# Shaping a nanobody against a HIT domain protein

The target is a HIT (histidine triad) domain-containing protein from the Terrabacteria group. Its binding site spans several strands and their neighbouring loops, mixing hydrophobic side chains with histidines and charged residues.

Target sequence: MCVDGRPEEFEFGIRILSTEETDAYLQKQGWTRGYSVVIWRGRHVAEPMELAEAEAAAYWRDLLRVGRAIDTYFRPMKVNLEIHGNTIPHLHTHVLPRHRLDPIPAPEPAPFPEDELRLDAKALRSLLAR

Starting nanobody: QVQLVESGGGLVQPGGSLRLSCAASGFTYGIIAMGWYRQAPGKQRELVARFFSFGVTDYADSVKGRFTISGDNAKNTVYLQMNSLKPEDTAVYYCNAISGRGLNDRDAKEYWGQGTQVTVSS

Folding the sequences together gives this model.
Amino acid sequence: MCVDGRPEEFEFGIRILSTEETDAYLQKQGWTRGYSVVIWRGRHVAEPMELAEAEAAAYWRDLLRVGRAIDTYFRPMKVNLEIHGNTIPHLHTHVLPRHRLDPIPAPEPAPFPEDELRLDAKALRSLLAR
Amino acid sequence: QVQLVESGGGLVQPGGSLRLSCAASGFTYGIIAMGWYRQAPGKQRELVARFFSFGVTDYADSVKGRFTISGDNAKNTVYLQMNSLKPEDTAVYYCNAISGRGLNDRDAKEYWGQGTQVTVSS
Repeated sequence: MCVDGRPEEFEFGIRILSTEETDAYLQKQGWTRGYSVVIWRGRHVAEPMELAEAEAAAYWRDLLRVGRAIDTYFRPMKVNLEIHGNTIPHLHTHVLPRHRLDPIPAPEPAPFPEDELRLDAKALRSLLAR
Repeated sequence: QVQLVESGGGLVQPGGSLRLSCAASGFTYGIIAMGWYRQAPGKQRELVARFFSFGVTDYADSVKGRFTISGDNAKNTVYLQMNSLKPEDTAVYYCNAISGRGLNDRDAKEYWGQGTQVTVSS
């Protein structure tokens, strides 16, 4: 377990974008390939409506950058953006590529294959650097 | 079997320092968050400090600047360094952890230690 402030990698994710306001992590476990989480950085904020206007704009800008990278690489039918927080109150948004044949309901989270995960992280980082 | 074992509590004079430790073991899934809560007699349990595995740390306003949460990656242990202690800090301090299969695991579970008493008195 690591108490680093803004890790490049932690138990659940590989960082694919880092800005002043956010970090985005490709998730190592989930139910849809490309699942990522955008995490608000800075002061603790639980709900998106607690953000100041400029903070909200920056958060949304970074969120859309991640969504576009996922849209480009995975070519999903939709990109779902979900804000919950029932268990983890710090502001974060799940970015979920959705495909026509996805199961309903969503299956239980499981680890993604390691080689696939590393290739996906590299591709997404490349897209986000442009 | 999950276990959270606190240590380091005790009696200390105002202005003194204590370091609490919480050793965590037995988790099947990863640790999403760990932290410290406290409860004084007749009061509600309140957050003191917590960190999330993605690198965010949160402190109660009443302890900011005096308390520091930290971790030892090699030992799966979380510490609370408590400086400039005040009588108002007197409470039972509890280690807390949240563990699950990922950041969106709806079946993530919360775990508590048994608590360690901290008493700040002349």

All structures and outcomes here are computed predictions, and none has been confirmed by experiment. Residues are numbered sequentially along each chain, with no antibody numbering scheme. Each round makes one or more swaps in the best binder so far, called the incumbent. The binder's three recognition loops are CDR1, CDR2 and CDR3.

## Round 1: p.Asp58Ser

Asp58, in the binder's CDR2, only grazes target His44. Carrying serine here, the binder forms a predicted interaction that roughly matches the incumbent's. Ser58 makes no lasting contact, and the lost touch was probably too light to matter. The starting design stays.

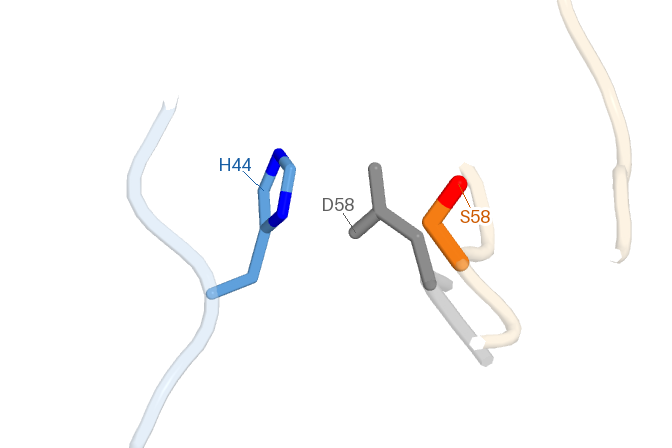
The p.Asp58Ser swap beside target His44, with the old side chain gray, the new one orange and the target's residues blue. Only one of the repeated predictions is pictured each time, with dashes for its possible hydrogen bonds; only those that persist from model to model count as bonds in the text.

## Round 2: p.Phe54Tyr

Phe54 in CDR2 nestles among target Phe10, Ile39, Ile88 and His90, while its backbone hydrogen-bonds to target Arg41. The tyrosine variant is predicted to bind far worse and is discarded. No reliable bound arrangement emerges. Tyrosine adds only a hydroxyl, which suggests that this largely hydrophobic pocket lacks either room or a partner for it.

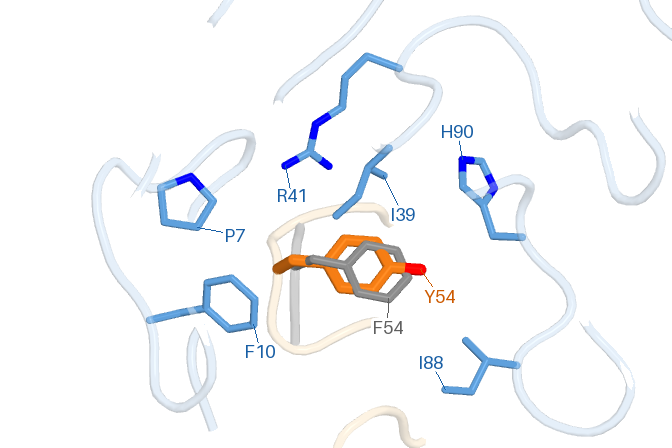
The p.Phe54Tyr swap among target Phe10, Ile39, Arg41, Ile88 and His90.

## Round 3: p.Asp107Glu

Asp107 in CDR3 lies close to another negative residue, target Glu108. The predicted effect of the swap on binding is neutral, so the incumbent stays. Glu107 remains near the same carboxylate, and lengthening the side chain presumably leaves any repulsion unrelieved.

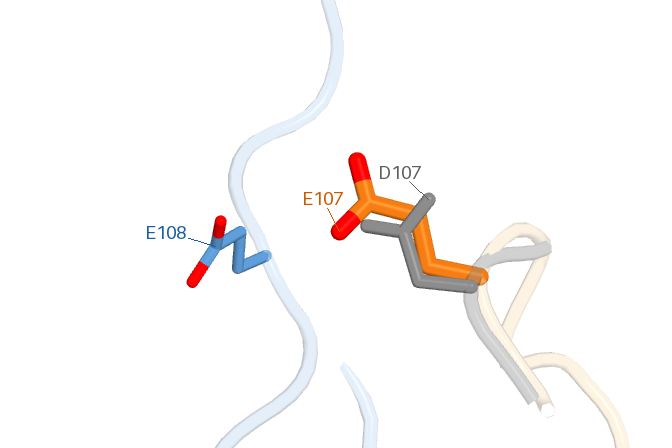
The p.Asp107Glu swap beside target Glu108.

## Round 4: p.Ile32Leu + p.Gly55Arg + p.Gly100Lys

Ile32 in CDR1 rests against target Phe12 and Ile88. Gly55 in CDR2 skims target Asp4, Gly5, Pro7 and Arg41, and Gly100 in CDR3 brushes target Phe12. With these swaps, the modelled interaction is far weaker than the incumbent's, and none is kept. The binder cannot be placed with confidence. Long side chains may crowd the former glycine sites, but no swap is isolated.

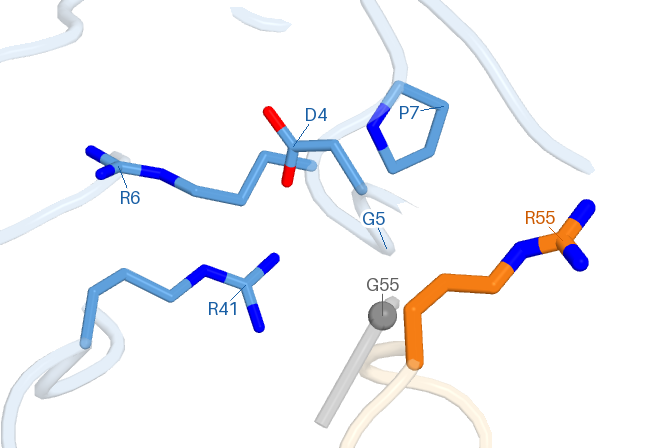
The p.Gly55Arg swap near target Asp4, Gly5, Arg6, Pro7 and Arg41.

## Round 5: p.Phe54Ile + p.Gly55Glu + p.Asp58Ser

Within CDR2, Phe54 fills the hydrophobic pocket, Gly55 skims the target's N-terminal loop and Asp58 grazes target His44. This variant is expected to bind far worse and is dropped. Its placement is uncertain. Since p.Asp58Ser alone is neutral, suspicion falls on the lost aromatic ring, the new acid near target Asp4, or both.

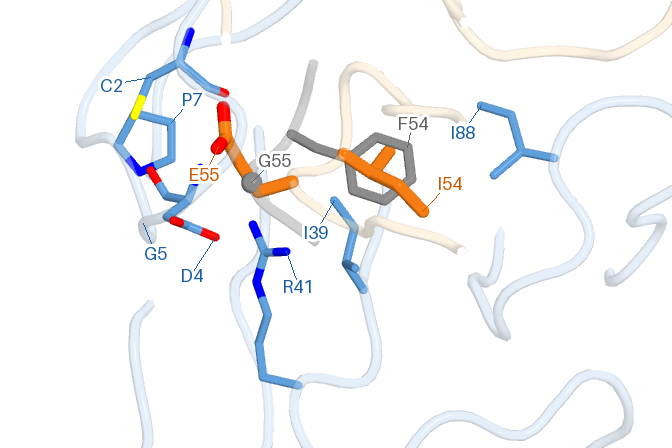
The p.Phe54Ile + p.Gly55Glu swaps near target Asp4, Pro7, Ile39, Arg41 and Ile88.

## Round 6: p.Tyr29Leu + p.Ile32Thr + p.Asp58Lys

In CDR1, Tyr29 brushes target Glu11 and Ile32 meets target Phe12 and Ile88. Binder Asp58 grazes target His44. The computed effect on binding is negative, and the incumbent stands. There is no dependable structure to explain why, although the smaller, more polar threonine may suit those hydrophobic neighbours poorly.

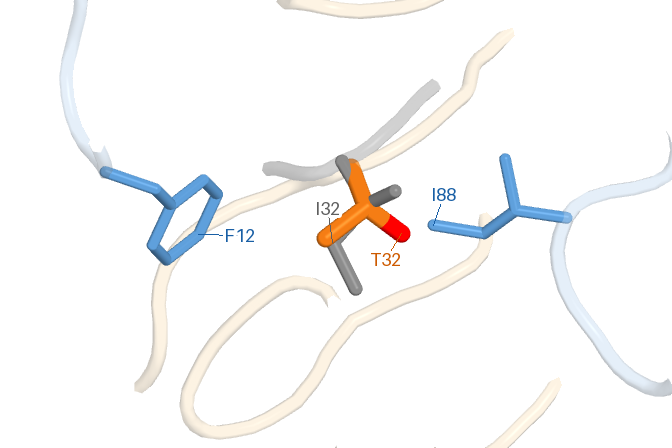
The p.Ile32Thr swap beside target Phe12 and Ile88.

## Round 7: p.Phe52Asp + p.Gly102Ser + p.Arg106Ile

Phe52 in CDR2 lies across target Ile88, Pro89 and His90. In CDR3, Gly102 and Arg106 lightly touch target Phe12 and His84, respectively. Carrying these swaps, the binder forms a weaker predicted interaction than the incumbent, which stays.

Asp52 retains only target Ile88, Ser102 meets target Gln29, and Ile106 has no stable partner. Binder Arg50 gains a hydrogen bond to the target's Thr87 backbone, binder Ser53 meets target Phe12, and binder Phe54 trades target Phe10 for His92. Losing the ring's broad surface plausibly outweighs these gains.

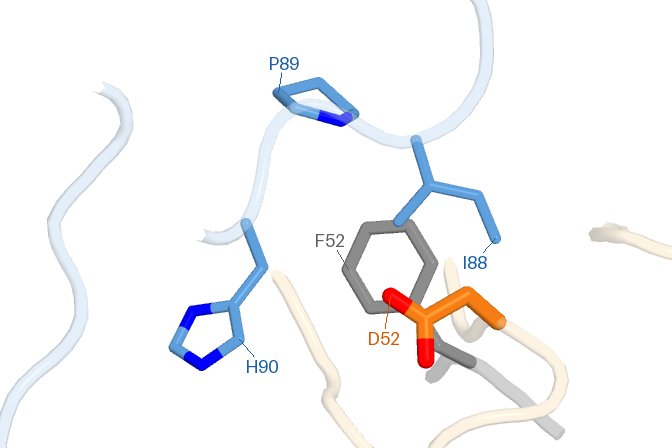
The p.Phe52Asp swap beside target Ile88, Pro89 and His90.

## Round 8: p.Ile31Asn + p.Ser53Met + p.Asn104Ile

Ile31 in CDR1 contacts target Met1, Ser53 in CDR2 skims target Phe10 and Phe12, and Asn104 in CDR3 leans on target Tyr35. The variant is predicted to bind far worse and is set aside. With no trustworthy complex, contacts cannot identify the cause, though methionine may crowd the neighbouring binder Phe54.

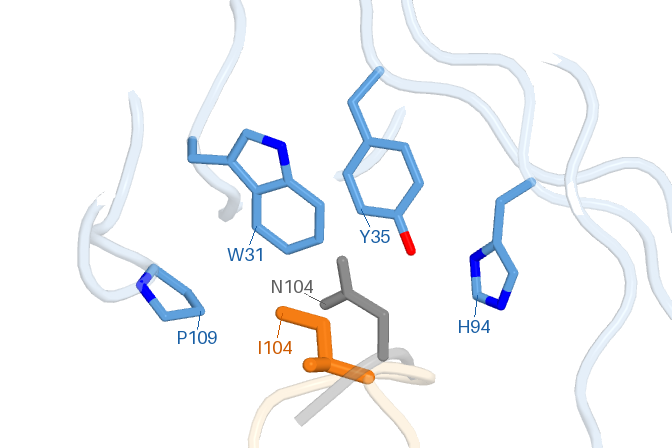
The p.Asn104Ile swap among target Trp31, Tyr35, His94 and Pro109.

## Round 9: p.Ile31Trp + p.Gly55His + p.Arg101Gly

Binder Ile31 contacts target Met1, and binder Gly55 skims the same N-terminal loop. Arg101 in CDR3 forms a salt bridge with target Glu108 and a backbone hydrogen bond to target Gln29. The predicted effect on binding is strongly negative, so the starting design remains. The binder finds no convincing position. Added bulk and the removal of a charge pair could both contribute.

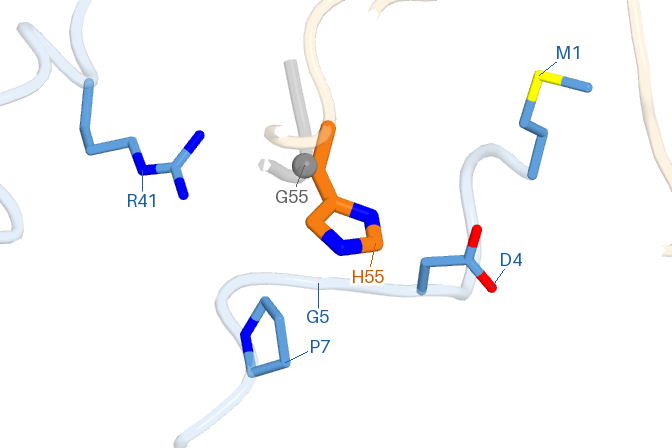
The p.Gly55His swap near target Met1, Asp4, Gly5, Pro7 and Arg41.

## Round 10: p.Asn104His

Asn104 in CDR3 rests against target Tyr35. Carrying histidine here, the binder forms a stronger predicted interaction than the incumbent and takes its place.

His104 hydrogen-bonds to target Glu82 and sits against target His84 and His94. Next door, binder Asp105 gains contact with target His84 and hydrogen bonds to the backbone and side chain of target Asn86. Binder Asp107 no longer lies close to target Glu108. Histidine offers both a flat ring and hydrogen-bonding nitrogens, which probably suits this polar patch and helps settle the surrounding loop.

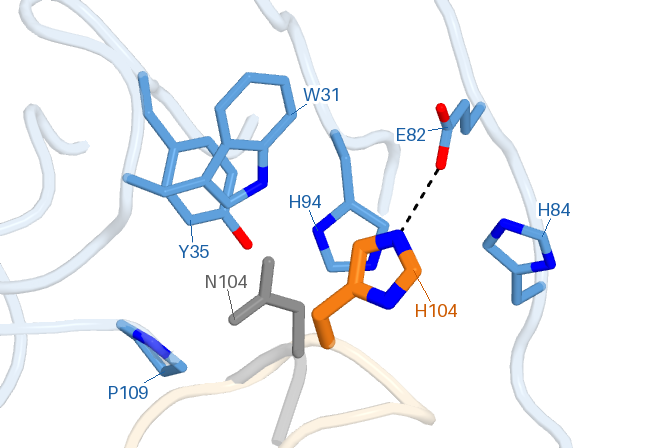
The p.Asn104His swap among target Tyr35, Glu82, His84 and His94.

## Round 11: p.Arg50Glu + p.Lys109Tyr + p.Glu110Val

In the new incumbent, Arg50 of CDR2 hydrogen-bonds to target His44. In CDR3, Lys109 grazes target Thr87 and Glu110 has no regular partner. The variant is expected to bind about equally well and is not adopted.

Glu50 merely brushes target Pro89, while Tyr109 grazes target Thr87 and Val110 packs against it. Binder Leu47 and Asp58 gain interactions with target His44, and binder Val56 meets target Arg41, but binder Phe54 loses target His90. Gains and losses appear to cancel.

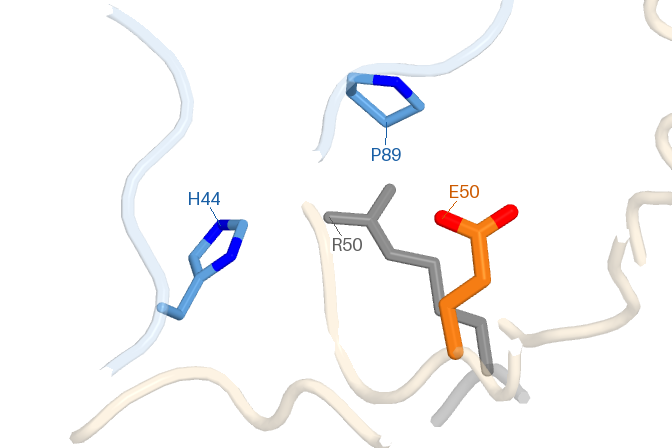
The p.Arg50Glu swap near target His44 and Pro89.

## Round 12: p.Tyr29Gly + p.Val56Ser + p.Arg106Tyr

Binder Tyr29 now has no persistent contact, Val56 in CDR2 rests on target His90, and binder Arg106 skims target Trp31, Ala106, Pro107 and Pro109. The modelled effect on binding is strongly negative, and the swaps are discarded.

Ser56 hydrogen-bonds to target Arg41, and binder Asp58 to target His44, but neither Gly29 nor Tyr106 holds a contact. Binder Leu103 loses target Phe12, and binder Asp107 loses target Pro109. Altered loop shapes may be responsible, though no single swap can be blamed.

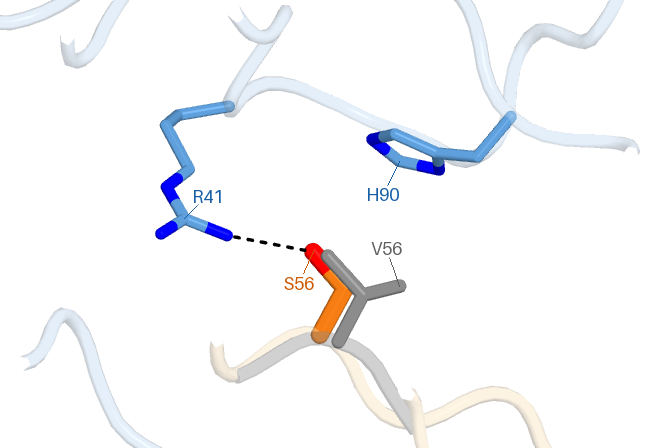
The p.Val56Ser swap beside target Arg41 and His90.

## Round 13: p.Gly30Leu + p.Arg50Lys + p.Ser53Thr

Gly30 in CDR1 brushes target Glu11 and Phe12. Binder Arg50 hydrogen-bonds to target His44, and binder Ser53 skims target Val3, Pro7, Phe10 and Phe12. With these swaps, the predicted interaction is far weaker than that of the incumbent, which stays.

The binder shifts. Leu30 meets target Glu11, Phe12 and Gln29, Thr53 meets target Phe12, and Lys50 has no steady partner. Binder Phe54 exchanges target Phe10 for Phe12 and His92, while binder Ile32 and Phe51 lose target Phe12 and Val3, respectively. The extra bulk seems to make new contacts by displacing more useful ones.

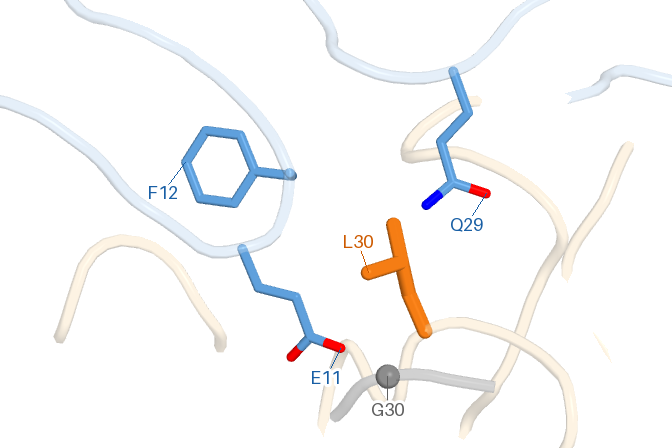
The p.Gly30Leu swap near target Glu11, Phe12 and Gln29.

## Round 14: p.Ile32Asn

Binder Ile32 lies against target Phe12 and Ile88. The asparagine variant is predicted to bind worse and is dropped. Asn32 keeps both neighbours and binder Ser53 gains target Phe10, but binder Leu103 loses target Ile88 and binder Asp105 loses target His84. An amide probably fits poorly here because it sheds water without receiving hydrogen bonds from these nonpolar side chains.

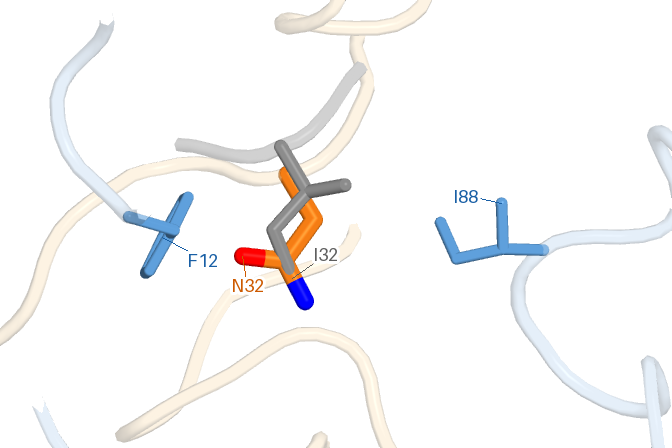
The p.Ile32Asn swap beside target Phe12 and Ile88.

## Round 15: p.Phe51Leu + p.Phe54Asn + p.Arg106Lys

In CDR2, Phe51 covers target Met1, Cys2 and Val3, and Phe54 occupies its pocket. Binder Arg106 skims target Trp31 and the loop around target Pro107. The computed effect on binding is strongly negative, and the incumbent holds. No clear binding geometry results. Putting a small polar residue in the hydrophobic pocket is a likely cause, although the other swaps may contribute.

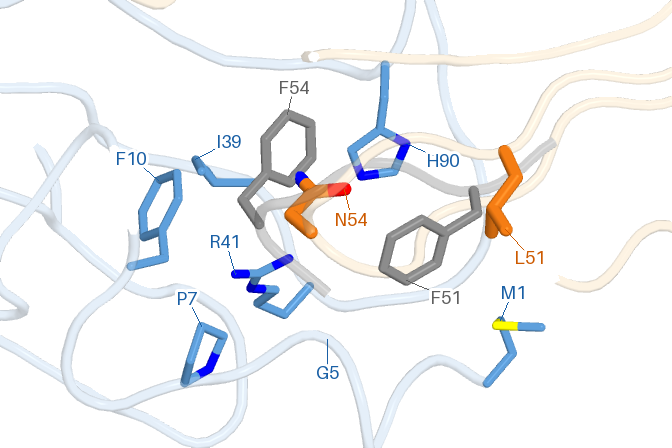
The p.Phe51Leu + p.Phe54Asn swaps near target Met1, Phe10, Ile39, Arg41 and His90.

## Round 16: p.Asp58Gly

In this incumbent, binder Asp58 packs against target His44. Carrying glycine instead, the binder forms a weaker predicted interaction, so the swap is not kept. Gly58 scarcely reaches that histidine, although binder Phe52 and Val56 now contact it. Serine was tolerated in the starting design, so the cost may come from having no side chain, or a looser backbone, more than from losing charge.

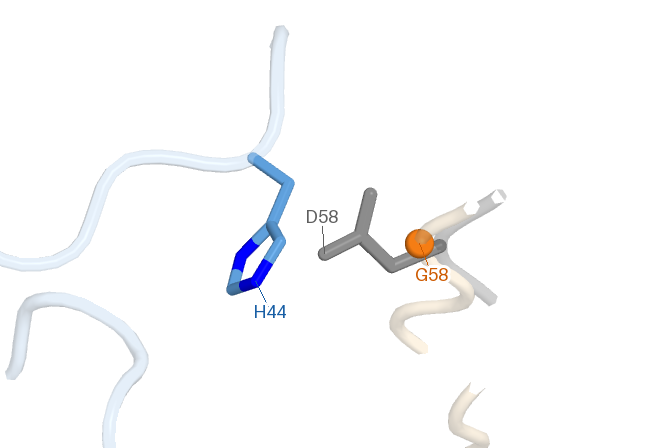
The p.Asp58Gly swap beside target His44.

## Round 17: p.Val56Ser + p.Thr57Gly + p.Asp58Asn

Along CDR2, Val56 rests on target His90, Thr57 has no consistent partner and Asp58 meets target His44. This variant is predicted to bind better and becomes the incumbent.

Ser56 and Gly57 both form backbone-to-backbone hydrogen bonds with target Val3. Ser56 also hydrogen-bonds to target Arg41 while keeping target His90, and Asn58 retains target His44. Binder Arg50 gains a hydrogen bond to the target's Pro89 backbone, though binder Phe54 loses target His90. Glycine may let the two main chains pair. Ser56 also appeared in the much poorer variant of round 12, so credit belongs to the combination.

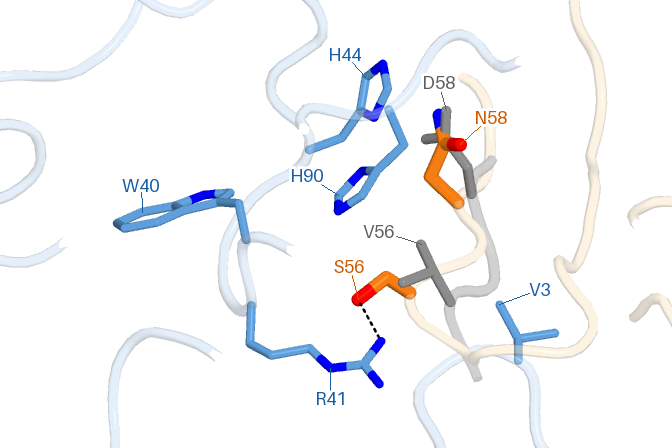
The p.Val56Ser + p.Asp58Asn swaps near target Val3, Trp40, Arg41, His44 and His90.

## Round 18: p.Ile32Leu + p.Phe54Tyr + p.Arg106Pro

Binder Ile32 meets target Phe12 and Ile88, and binder Phe54 sits among target Phe10, Ile39 and Ile88. Binder Arg106 now contacts target Ala106 and hydrogen-bonds to the target's Pro107 backbone. The predicted effect on binding is strongly negative, and the incumbent stays. The complex is too uncertain to interpret. The tyrosine, very damaging alone in round 2, could suffice to explain the loss.

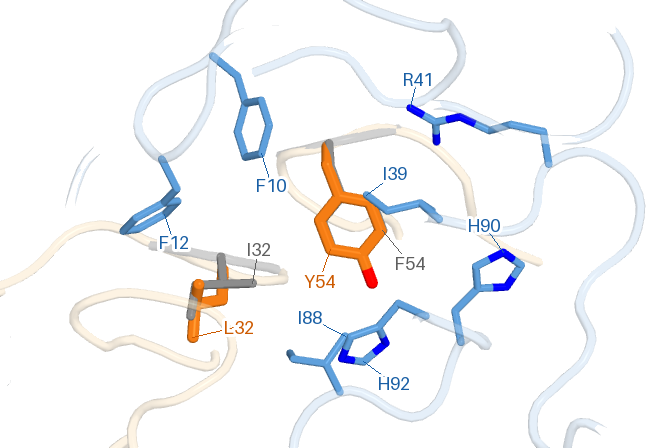
The p.Ile32Leu + p.Phe54Tyr swaps among target Phe10, Phe12, Ile39, Ile88 and His90.

## What the target wants from a binder

The best design comes from round 17 and carries p.Val56Ser + p.Thr57Gly + p.Asp58Asn + p.Asn104His. Its interface is modelled with confidence, and it is predicted to bind far better than the starting nanobody.

Final sequence: QVQLVESGGGLVQPGGSLRLSCAASGFTYGIIAMGWYRQAPGKQRELVARFFSFGSGNYADSVKGRFTISGDNAKNTVYLQMNSLKPEDTAVYYCNAISGRGLHDRDAKEYWGQGTQVTVSS

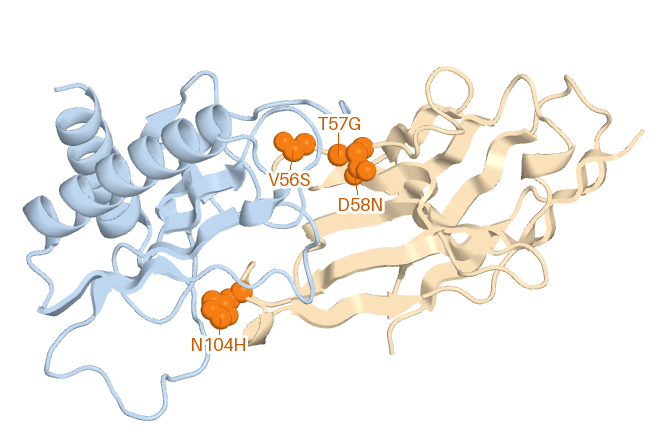
The final complex, with the target pale blue, the binder pale orange and the side chains that differ from the start as orange spheres.

The predictions favor a hydrophobic core around target Ile88, built from binder Ile32, Phe52, Phe54, Ile98 and Leu103, with binder Phe51 covering the target's N-terminus. Single swaps support phenylalanine over tyrosine at binder position 54 and a nonpolar side chain at 32.

Around that core, they favor well-placed polar groups. In CDR3, histidine at 104 reaches target Glu82, and Asp105 hydrogen-bonds to target Asn86 and Thr87. In CDR2, Ser56, Gly57 and Asn58 together engage the backbone of target Val3 along with target Arg41 and His44.

They disfavor polar groups in the core and glycine at binder position 58. Larger residues at binder positions 30, 53 and 55 also appear only in much poorer designs, although always alongside other swaps. Overall, the predictions favor preserving the hydrophobic fit while adding hydrogen bonds at its edges.